Scientist: The target is a SpoU-type tRNA/rRNA methyltransferase domain-containing protein from Bacteroidota.

Target sequence: MQPNNFTTDFFGIGILNGKTPENLGVLWRTAQNLGASFIFTIGKRYAHQASDTHNSVKSMPYYHYKDFNDFFDHLPKGVRIVGVEKTETAIQLEDFEHPRRCVYLLGAEDHGLTREAIDRSHFLIQFKSEFSLNVAVAGSIVLYDRSRNKPFQ

Starting minibinder: MSLEEYKKLSDKIKEYAKKVPLHVLSPAFDYIDDNGGGKKPSEVSEELAKKIEEILDKAVEEYLKENQ

A model of the two together, with the target as the first chain:
Amino acid sequence: MQPNNFTTDFFGIGILNGKTPENLGVLWRTAQNLGASFIFTIGKRYAHQASDTHNSVKSMPYYHYKDFNDFFDHLPKGVRIVGVEKTETAIQLEDFEHPRRCVYLLGAEDHGLTREAIDRSHFLIQFKSEFSLNVAVAGSIVLYDRSRNKPFQ
Amino acid sequence: MSLEEYKKLSDKIKEYAKKVPLHVLSPAFDYIDDNGGGKKPSEVSEELAKKIEEILDKAVEEYLKENQ
Repeated sequence: MQPNNFTTDFFGIGILNGKTPENLGVLWRTAQNLGASFIFTIGKRYAHQASDTHNSVKSMPYYHYKDFNDFFDHLPKGVRIVGVEKTETAIQLEDFEHPRRCVYLLGAEDHGLTREAIDRSHFLIQFKSEFSLNVAVAGSIVLYDRSRNKPFQ
Repeated sequence: MSLEEYKKLSDKIKEYAKKVPLHVLSPAFDYIDDNGGGKKPSEVSEELAKKIEEILDKAVEEYLKENQ
């Protein structure tokens, strides 16, 4: 779907079944710097907060969802889910037109996205890499590509 | 709408996202989708932008009033 009306830089990014709080912290810093509206996790709650940026009243909000249904039920209507996963049907990032209102969903460090998440994403995107990338690095590449699209005009 | 009006509305939505659950934003997003389709932000009238903001403000105010 092409979002033909843009109200905002309203997008979020998050990790499904993440296991490494440090990756959330790195991604958080990138997302905040690139204008994300929120960051999230789905699944088991981390034992330790990954970043102290959560302590600022001006910080980008963080949401934790216990499972995919919890996440899905709390998204505003019209927000698209963009899963990041290498599959035969995933769109190459350089060919992807980012929805104006969306979330980017990254998979676990060792297993990627679940079948449920793949099936329930509105779009799947991928990009070339010789080796698998750290989840926060992958997310940062996706957000950089989004930042190149300035559709105000 | 002007670039400054666009940035102001965008910033307002981000500020509200810090204060309310994201689903509270849905009425504004629904209105945008129903009335602004096929337009770039620069093509959105001041009247439409004002209406979007009014809907957003109302939804947030009602939520905060009921859920403080």

Colleague: Every structure and outcome here reflects a computed picture of the interface, not an experimental measurement.

Scientist: The first mutant combines Tyr6→His, Ile32→Thr, Gly38→Thr and Ser42→Trp. Binder Tyr6 lies against target Phe6, Thr7, Thr8 and Phe152, Ile32 meets target Asn5 and Thr7, Gly38 grazes target Asn4, and Ser42 shares a backbone hydrogen bond with target Phe152. How does it compare?

Colleague: It is predicted to underperform the starting design, which remains our template, the best so far. The mutant has no reliable placement on the target. Shrinking two packing residues while enlarging two loop residues may spoil the fit, but none can be singled out.

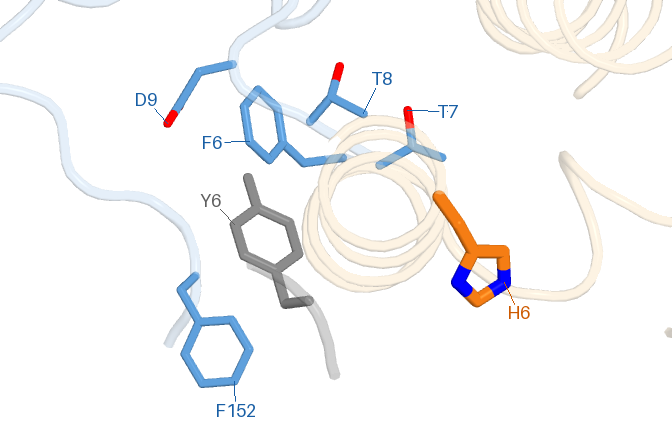
Tyr6→His overlaid on the earlier pose near target Phe6, Thr7, Thr8 and Phe152, with the old side chain gray, the new one orange and target residues blue. Only one of the repeated predictions is pictured each time, with dashes for its possible hydrogen bonds; the text follows the consensus of the predictions, so the two can differ.

Scientist: Loop residue Lys39 makes a backbone-to-backbone hydrogen bond with target Asn4. Is binding preserved, improved or reduced by Lys39→Ala?

Colleague: Reduced, in the prediction, and the docking becomes uncertain. Alanine has the same backbone groups, so that bond alone doesn't explain it. Lysine's length or charge may help position the loop.

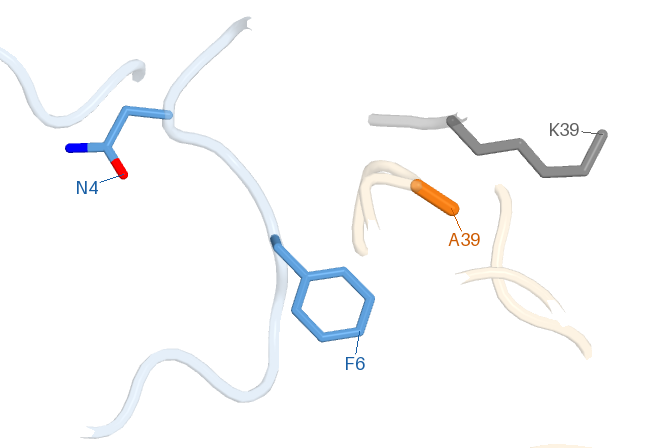
Lys39→Ala with target Asn4 and Phe6.

Scientist: In helix 1, Lys14 hydrogen-bonds to the backbone of target Gly35 and rests on target Ser37. With Lys14→Glu, does the binder hold on any differently?

Colleague: Yes, its modelled hold weakens, with no dependable pose. Glutamate cannot donate a hydrogen bond to a backbone carbonyl, and nearby target Asp9 may repel it.

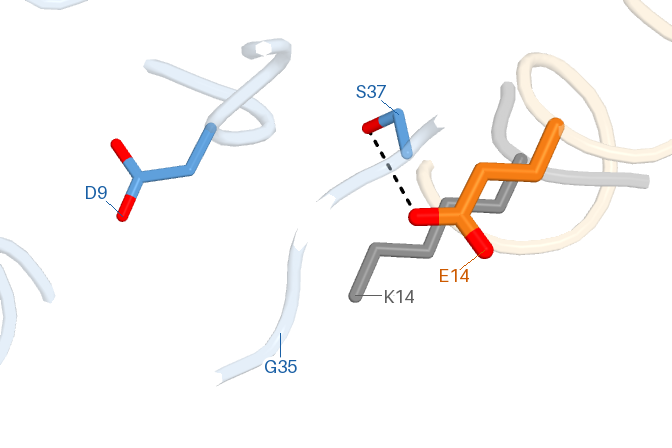
Lys14→Glu with target Asp9, Gly35 and Ser37.

Scientist: Leu3, early in helix 1, leans on target Phe152. Is Leu3→Glu a gain, a loss or a wash?

Colleague: A predicted gain, so it becomes the template. Glu3 still meets target Phe152. Binder Ser10 gains a hydrogen bond to the backbone of target Asp9, while binder Ala17 loses one to target Tyr63. Glutamate often stabilizes the start of a helix, and may do so here while its methylene groups cover the ring.

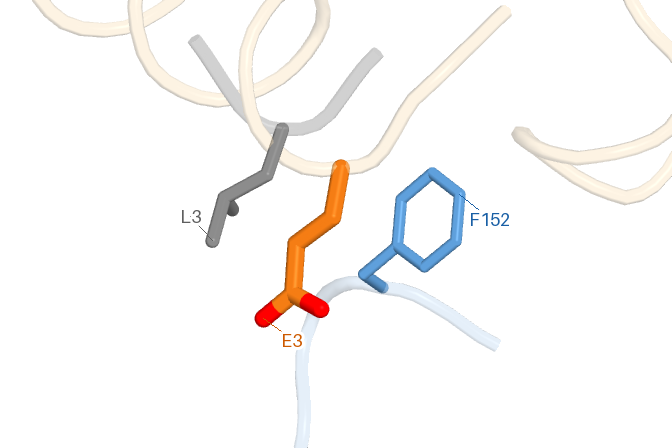
Leu3→Glu with target Phe152.

Scientist: Next come Met1→Glu, Tyr6→Thr, Phe29→Tyr and Lys39→Asn. Met1 touches target Phe6, and Lys39 now pairs with that residue's backbone. Tyr6 contacts target Phe6, Thr8, Pro151 and Phe152 and hydrogen-bonds to target Thr7, Asp9 and Arg100. Phe29 sits against target Phe10, Pro76 and Arg101. Does the set raise affinity?

Colleague: No, predicted affinity falls sharply, and no convincing complex forms. Threonine probably cannot span the space tyrosine fills, though any of the other substitutions could contribute.

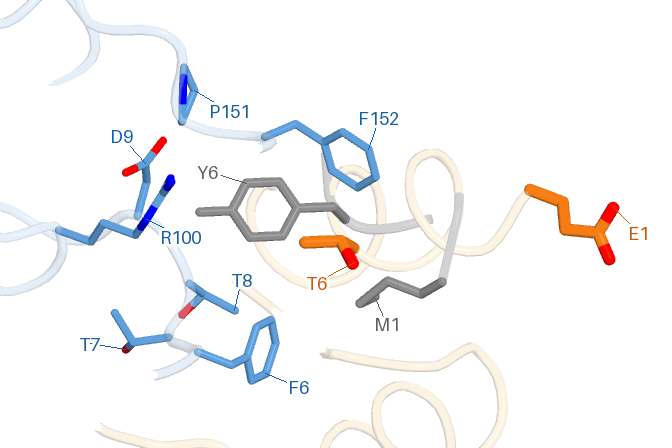
Tyr6→Thr and Met1→Glu overlaid on the earlier pose near target Phe6, Thr7, Thr8, Arg100 and Phe152.

Scientist: Gly36, at the end of helix 2, just brushes target Phe6. How does Gly36→Ala compare with the template?

Colleague: It is expected to do worse. Ala36 makes no lasting contact with the target, although binder Phe29 picks up target Val79. Those shifts offer no clear explanation.

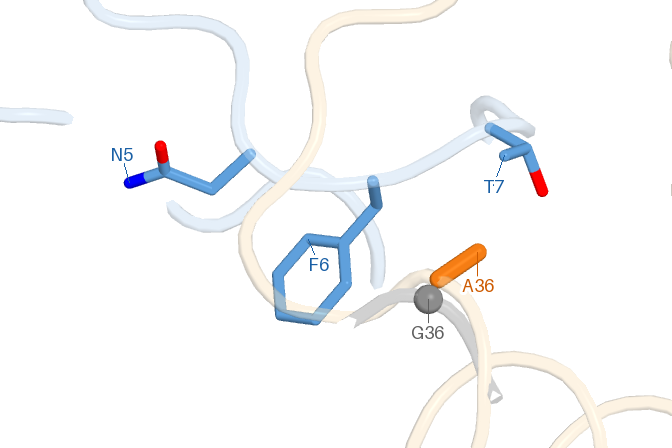
Gly36→Ala with target Asn5, Phe6 and Thr7.

Scientist: Now Gly36→Ala comes with Ile13→Leu, Leu25→Phe and Ala28→Leu. Ile13 touches target Thr8 and Phe10, Leu25 also touches target Phe10, and Ala28 has no consistent target contact. What happens to binding?

Colleague: Predicted binding improves, and all four enter the template. Leu13 and Phe25 both meet target Phe10, Leu28 stays off the target, and Ala36 skims target Thr7. Binder Lys14 leaves target Ser37. A better hydrophobic fit around target Phe10 is plausible, but the credit belongs to the group, which includes a substitution that was unfavorable alone.

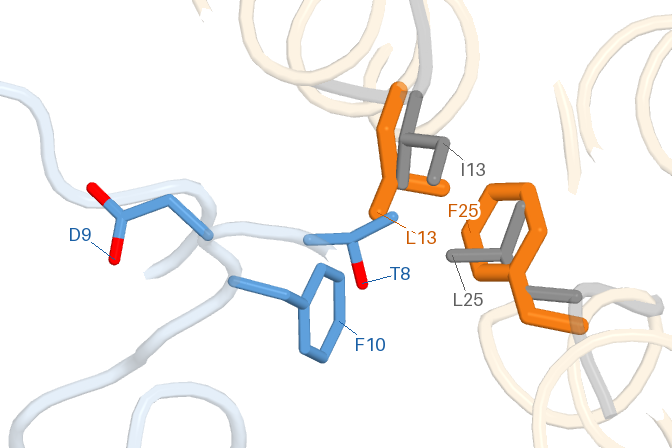
Ile13→Leu and Leu25→Phe with target Thr8, Asp9 and Phe10.

Scientist: Consider Tyr6→Lys, Lys18→Tyr, Ile32→Asn and Lys40→Leu. Tyr6 lies among target Thr7, Thr8, Pro151 and Phe152 and bonds to the backbone of target Asp9. Lys18 meets target Ser59, Ile32 meets target Thr7, and Lys40 grazes target Phe6. Does the grip change?

Colleague: Yes, it is predicted to be far weaker, and the binder's position is unresolved. Every mutant replacing Tyr6 has fared poorly, which suggests the ring matters, but each carries other substitutions too.

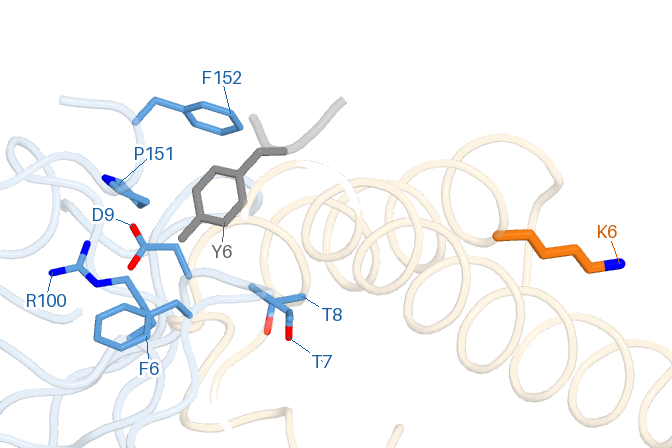
Tyr6→Lys overlaid on the earlier pose near target Thr7, Thr8, Asp9, Pro151 and Phe152.

Scientist: Loop residue Ser42 nestles against target Phe152. Gain, loss or wash for Ser42→Phe?

Colleague: A large computed loss. Phe42 hardly reaches target Phe152, binder Ser10 stops packing against target Asp9, and binder Ile32 leaves target Thr7. The loop probably lacks room for a ring, which would also fit the earlier mutant containing Trp42.

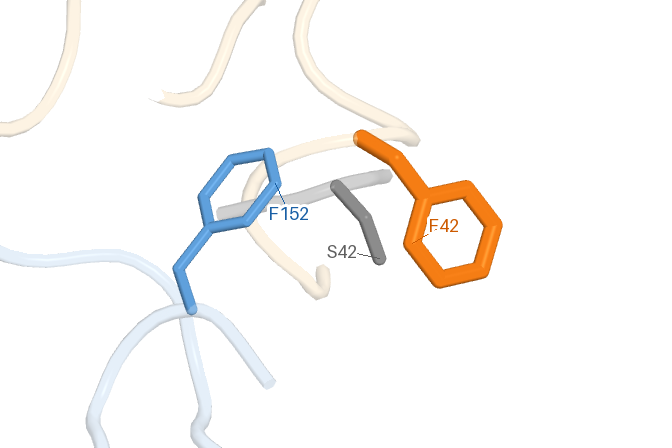
Ser42→Phe with target Phe152.

Scientist: Leu13 in helix 1 rests on target Phe10. Is Leu13→Phe a gain-of-affinity substitution?

Colleague: No, it greatly reduces predicted affinity. Phe13 keeps that contact, but binder Phe25 loses it, and binder Ser10 loses both its hydrogen bond and its packing with target Asp9. New contacts from binder Ala17 to target Tyr63 and binder Lys18 to target Pro61 don't compensate. The extra ring seems to crowd a spot where leucine or isoleucine fits.

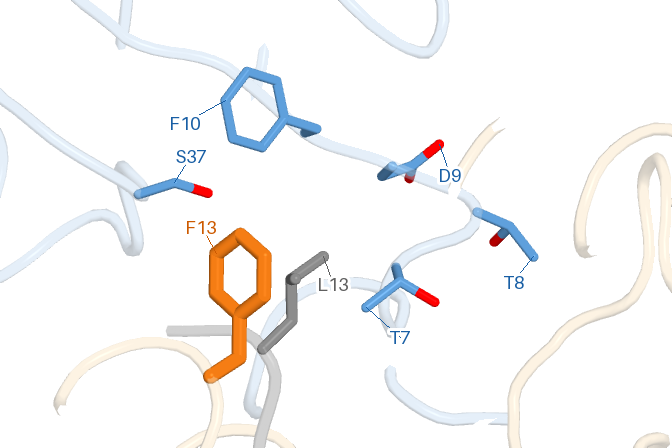
Leu13→Phe with target Thr8, Asp9 and Phe10.

Scientist: Pro21, in the loop between the first two helices, lightly touches target Tyr63. How does Pro21→Gly measure up?

Colleague: It probably underperforms the template, going by the prediction. Gly21 keeps no stable target contact. The backbone of binder Val20 gains a hydrogen bond to target Tyr63, but Ser10 again stops packing on target Asp9. Proline's rigidity may help align the helices, whereas glycine would loosen the turn.

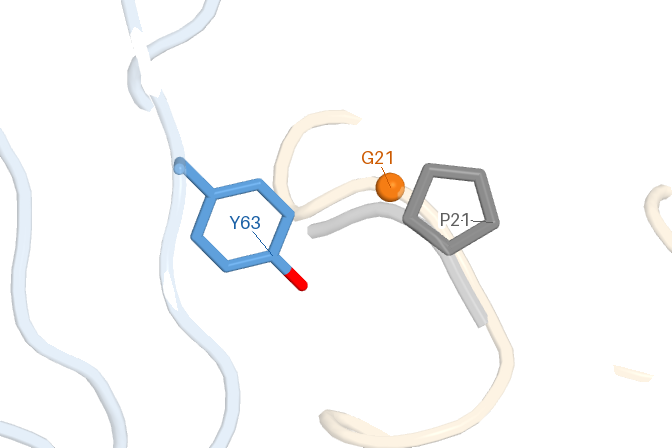
Pro21→Gly with target Tyr63.

Scientist: Val44, in the loop before helix 3, contacts target Thr7. Does Val44→Ala preserve, improve or reduce binding?

Colleague: Modelled binding is reduced. Ala44 touches target Phe6 instead. Binder Lys14, Lys18 and Pro41 gain contacts with target Gly35, Lys58 and Arg100 respectively, while Ser10's packing on target Asp9 goes. Valine's extra bulk may seat this loop better, and scattered new contacts need not mean a better fit.

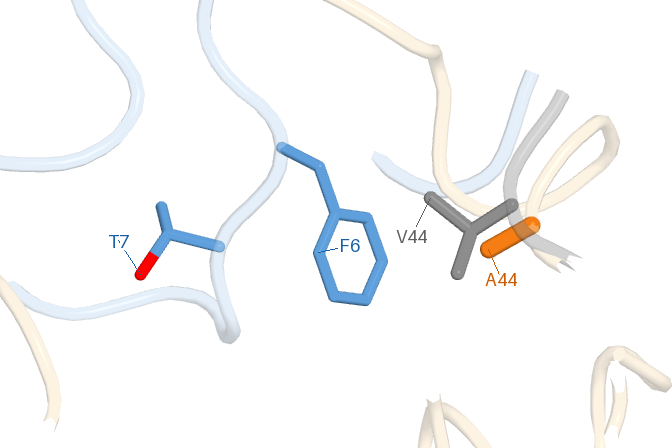
Val44→Ala with target Phe6 and Thr7.

Scientist: In helix 2, Ser26 lies against target Lys77 and hydrogen-bonds to its backbone. Does Ser26→Asn alter the hold?

Colleague: Yes, it is predicted to hold on better, and this is the new template. Asn26 makes the same contacts, so they don't reveal why. Its longer amide side chain may reach the backbone at a better angle.

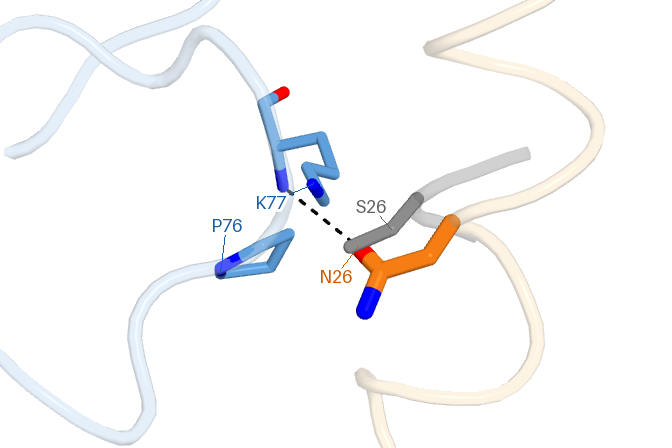
Ser26→Asn with target Pro76 and Lys77.

Scientist: Ile52 in helix 3 touches target Phe6. A quick check on Ile52→Phe: gain, loss or wash?

Colleague: A predicted wash, so Ile52 stays. Phe52 also meets target Phe6, while binder Leu13 slips off target Phe10. This position appears to accept either hydrophobic shape.

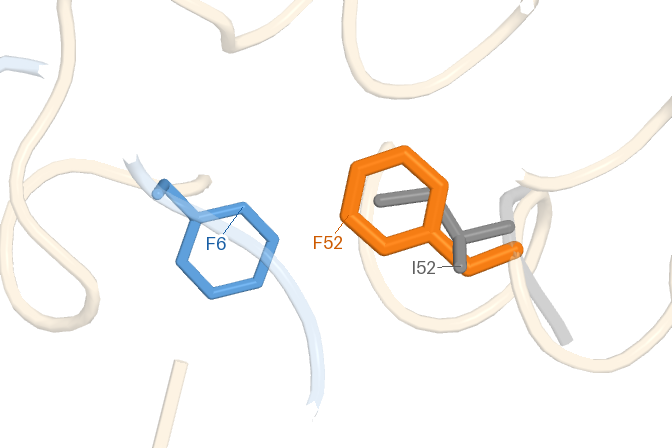
Ile52→Phe with target Phe6.

Scientist: Lys18, late in helix 1, now hydrogen-bonds to the backbone of target Lys58. Does Lys18→Leu increase affinity?

Colleague: No, computed affinity drops. Leu18 settles against target Ser59, Met60 and Pro61, but its side chain cannot hydrogen-bond. This target loop seems to suit a polar partner better than added hydrophobic contact.

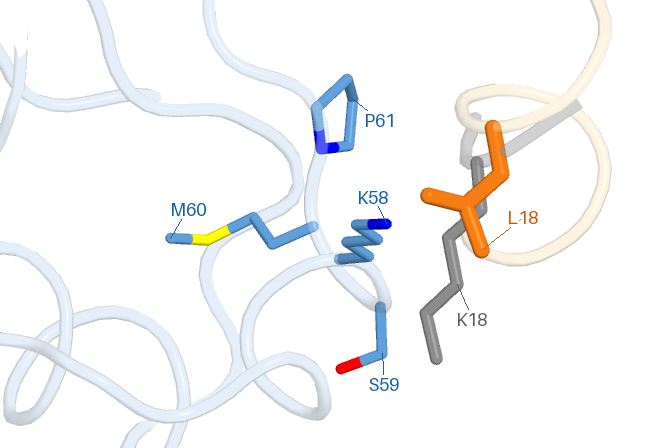
Lys18→Leu with target Lys58, Ser59, Met60 and Pro61.

Scientist: Lys39 pairs its backbone with that of target Phe6. How does Lys39→Arg compare?

Colleague: It is expected to match the template, which keeps Lys39. Arg39 retains the backbone bond. Given the earlier result with alanine, a long, positively charged side chain may be what this loop needs.

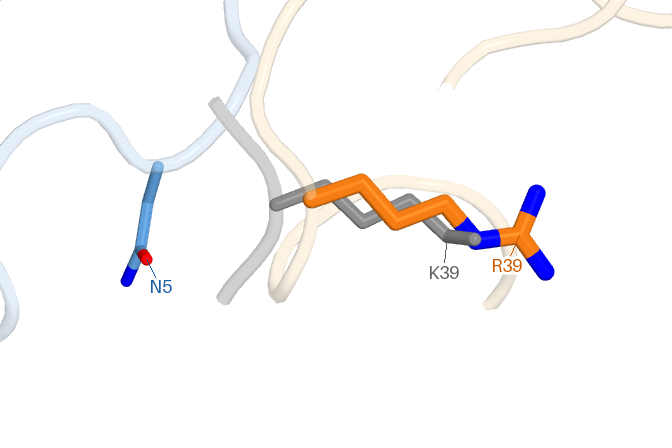
Lys39→Arg with target Asn5.

Scientist: Ala17 in helix 1 sits at the fringe of target Ser37 and Pro61. What does Ala17→Phe do to binding?

Colleague: Predicted binding is greatly reduced, and no trustworthy pose emerges. Alanine's faint contacts need not imply spare room, and a ring here probably pushes the helix away from the target.

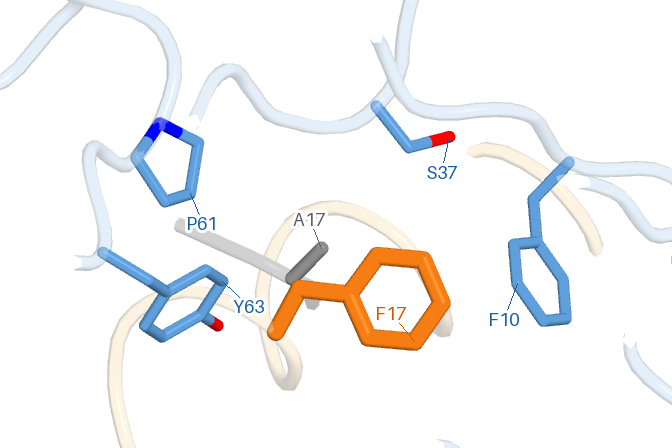
Ala17→Phe with target Phe10, Ser37, Pro61 and Tyr63.

Scientist: Asp33 in helix 2 forms a salt bridge with target Arg101. Does the binder hold differently with Asp33→Gln?

Colleague: Yes, it loses much of its modelled hold. Gln33 only skims target Asn4 and Arg101. A neutral amide cannot replace the charge pair, which is the likely cause.

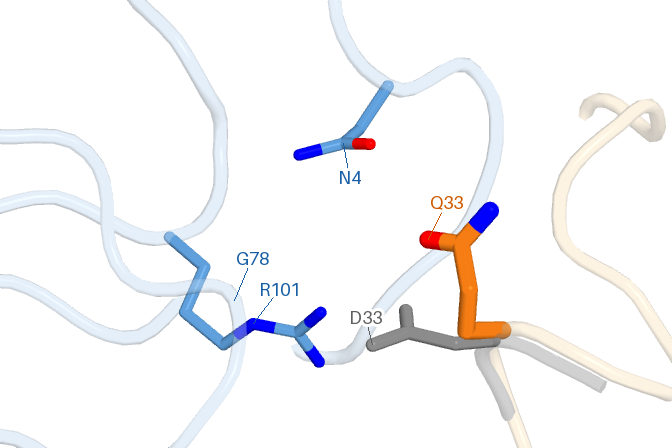
Asp33→Gln with target Asn4, Gly78 and Arg101.

Scientist: Which design is best overall?

Colleague: The one carrying Leu3→Glu, Ile13→Leu, Leu25→Phe, Ser26→Asn, Ala28→Leu and Gly36→Ala. It is predicted to bind far better than the start, with a well-defined interface.

Final sequence: MSEEEYKKLSDKLKEYAKKVPLHVFNPLFDYIDDNAGGKKPSEVSEELAKKIEEILDKAVEEYLKENQ

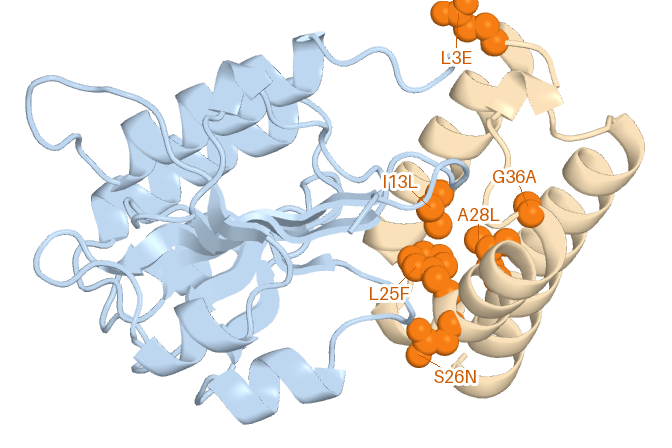
The final complex, with the target pale blue, the binder pale orange and side chains that differ from the start as orange spheres.

Scientist: So what does this target want from a binder?

Colleague: The predictions favor a snug hydrophobic cluster around target Phe10, made of binder Leu13, Leu22, Phe25 and Phe29. They also favor keeping binder Tyr6 among target Phe6, Thr7, Thr8, Pro151 and Phe152, although it was never changed alone. Binder Ile32, Pro41, Val44 and a hydrophobic residue at 52 help enclose target Phe6.

Around those patches, the favored polar partners are Asp33 for target Arg101, Asn26 for the backbone of target Lys77, and Lys18 for the backbone of target Lys58. Elsewhere on the binder, the predictions prefer glutamate at 3, lysine at 14, proline at 21, and lysine or arginine at 39.

They disfavor phenylalanine at binder positions 13, 17 and 42, a negative charge at 14, leucine at 18, and loss of the charge at 33. Trimming the loop residues at 21, 39 or 44 is also predicted to weaken binding.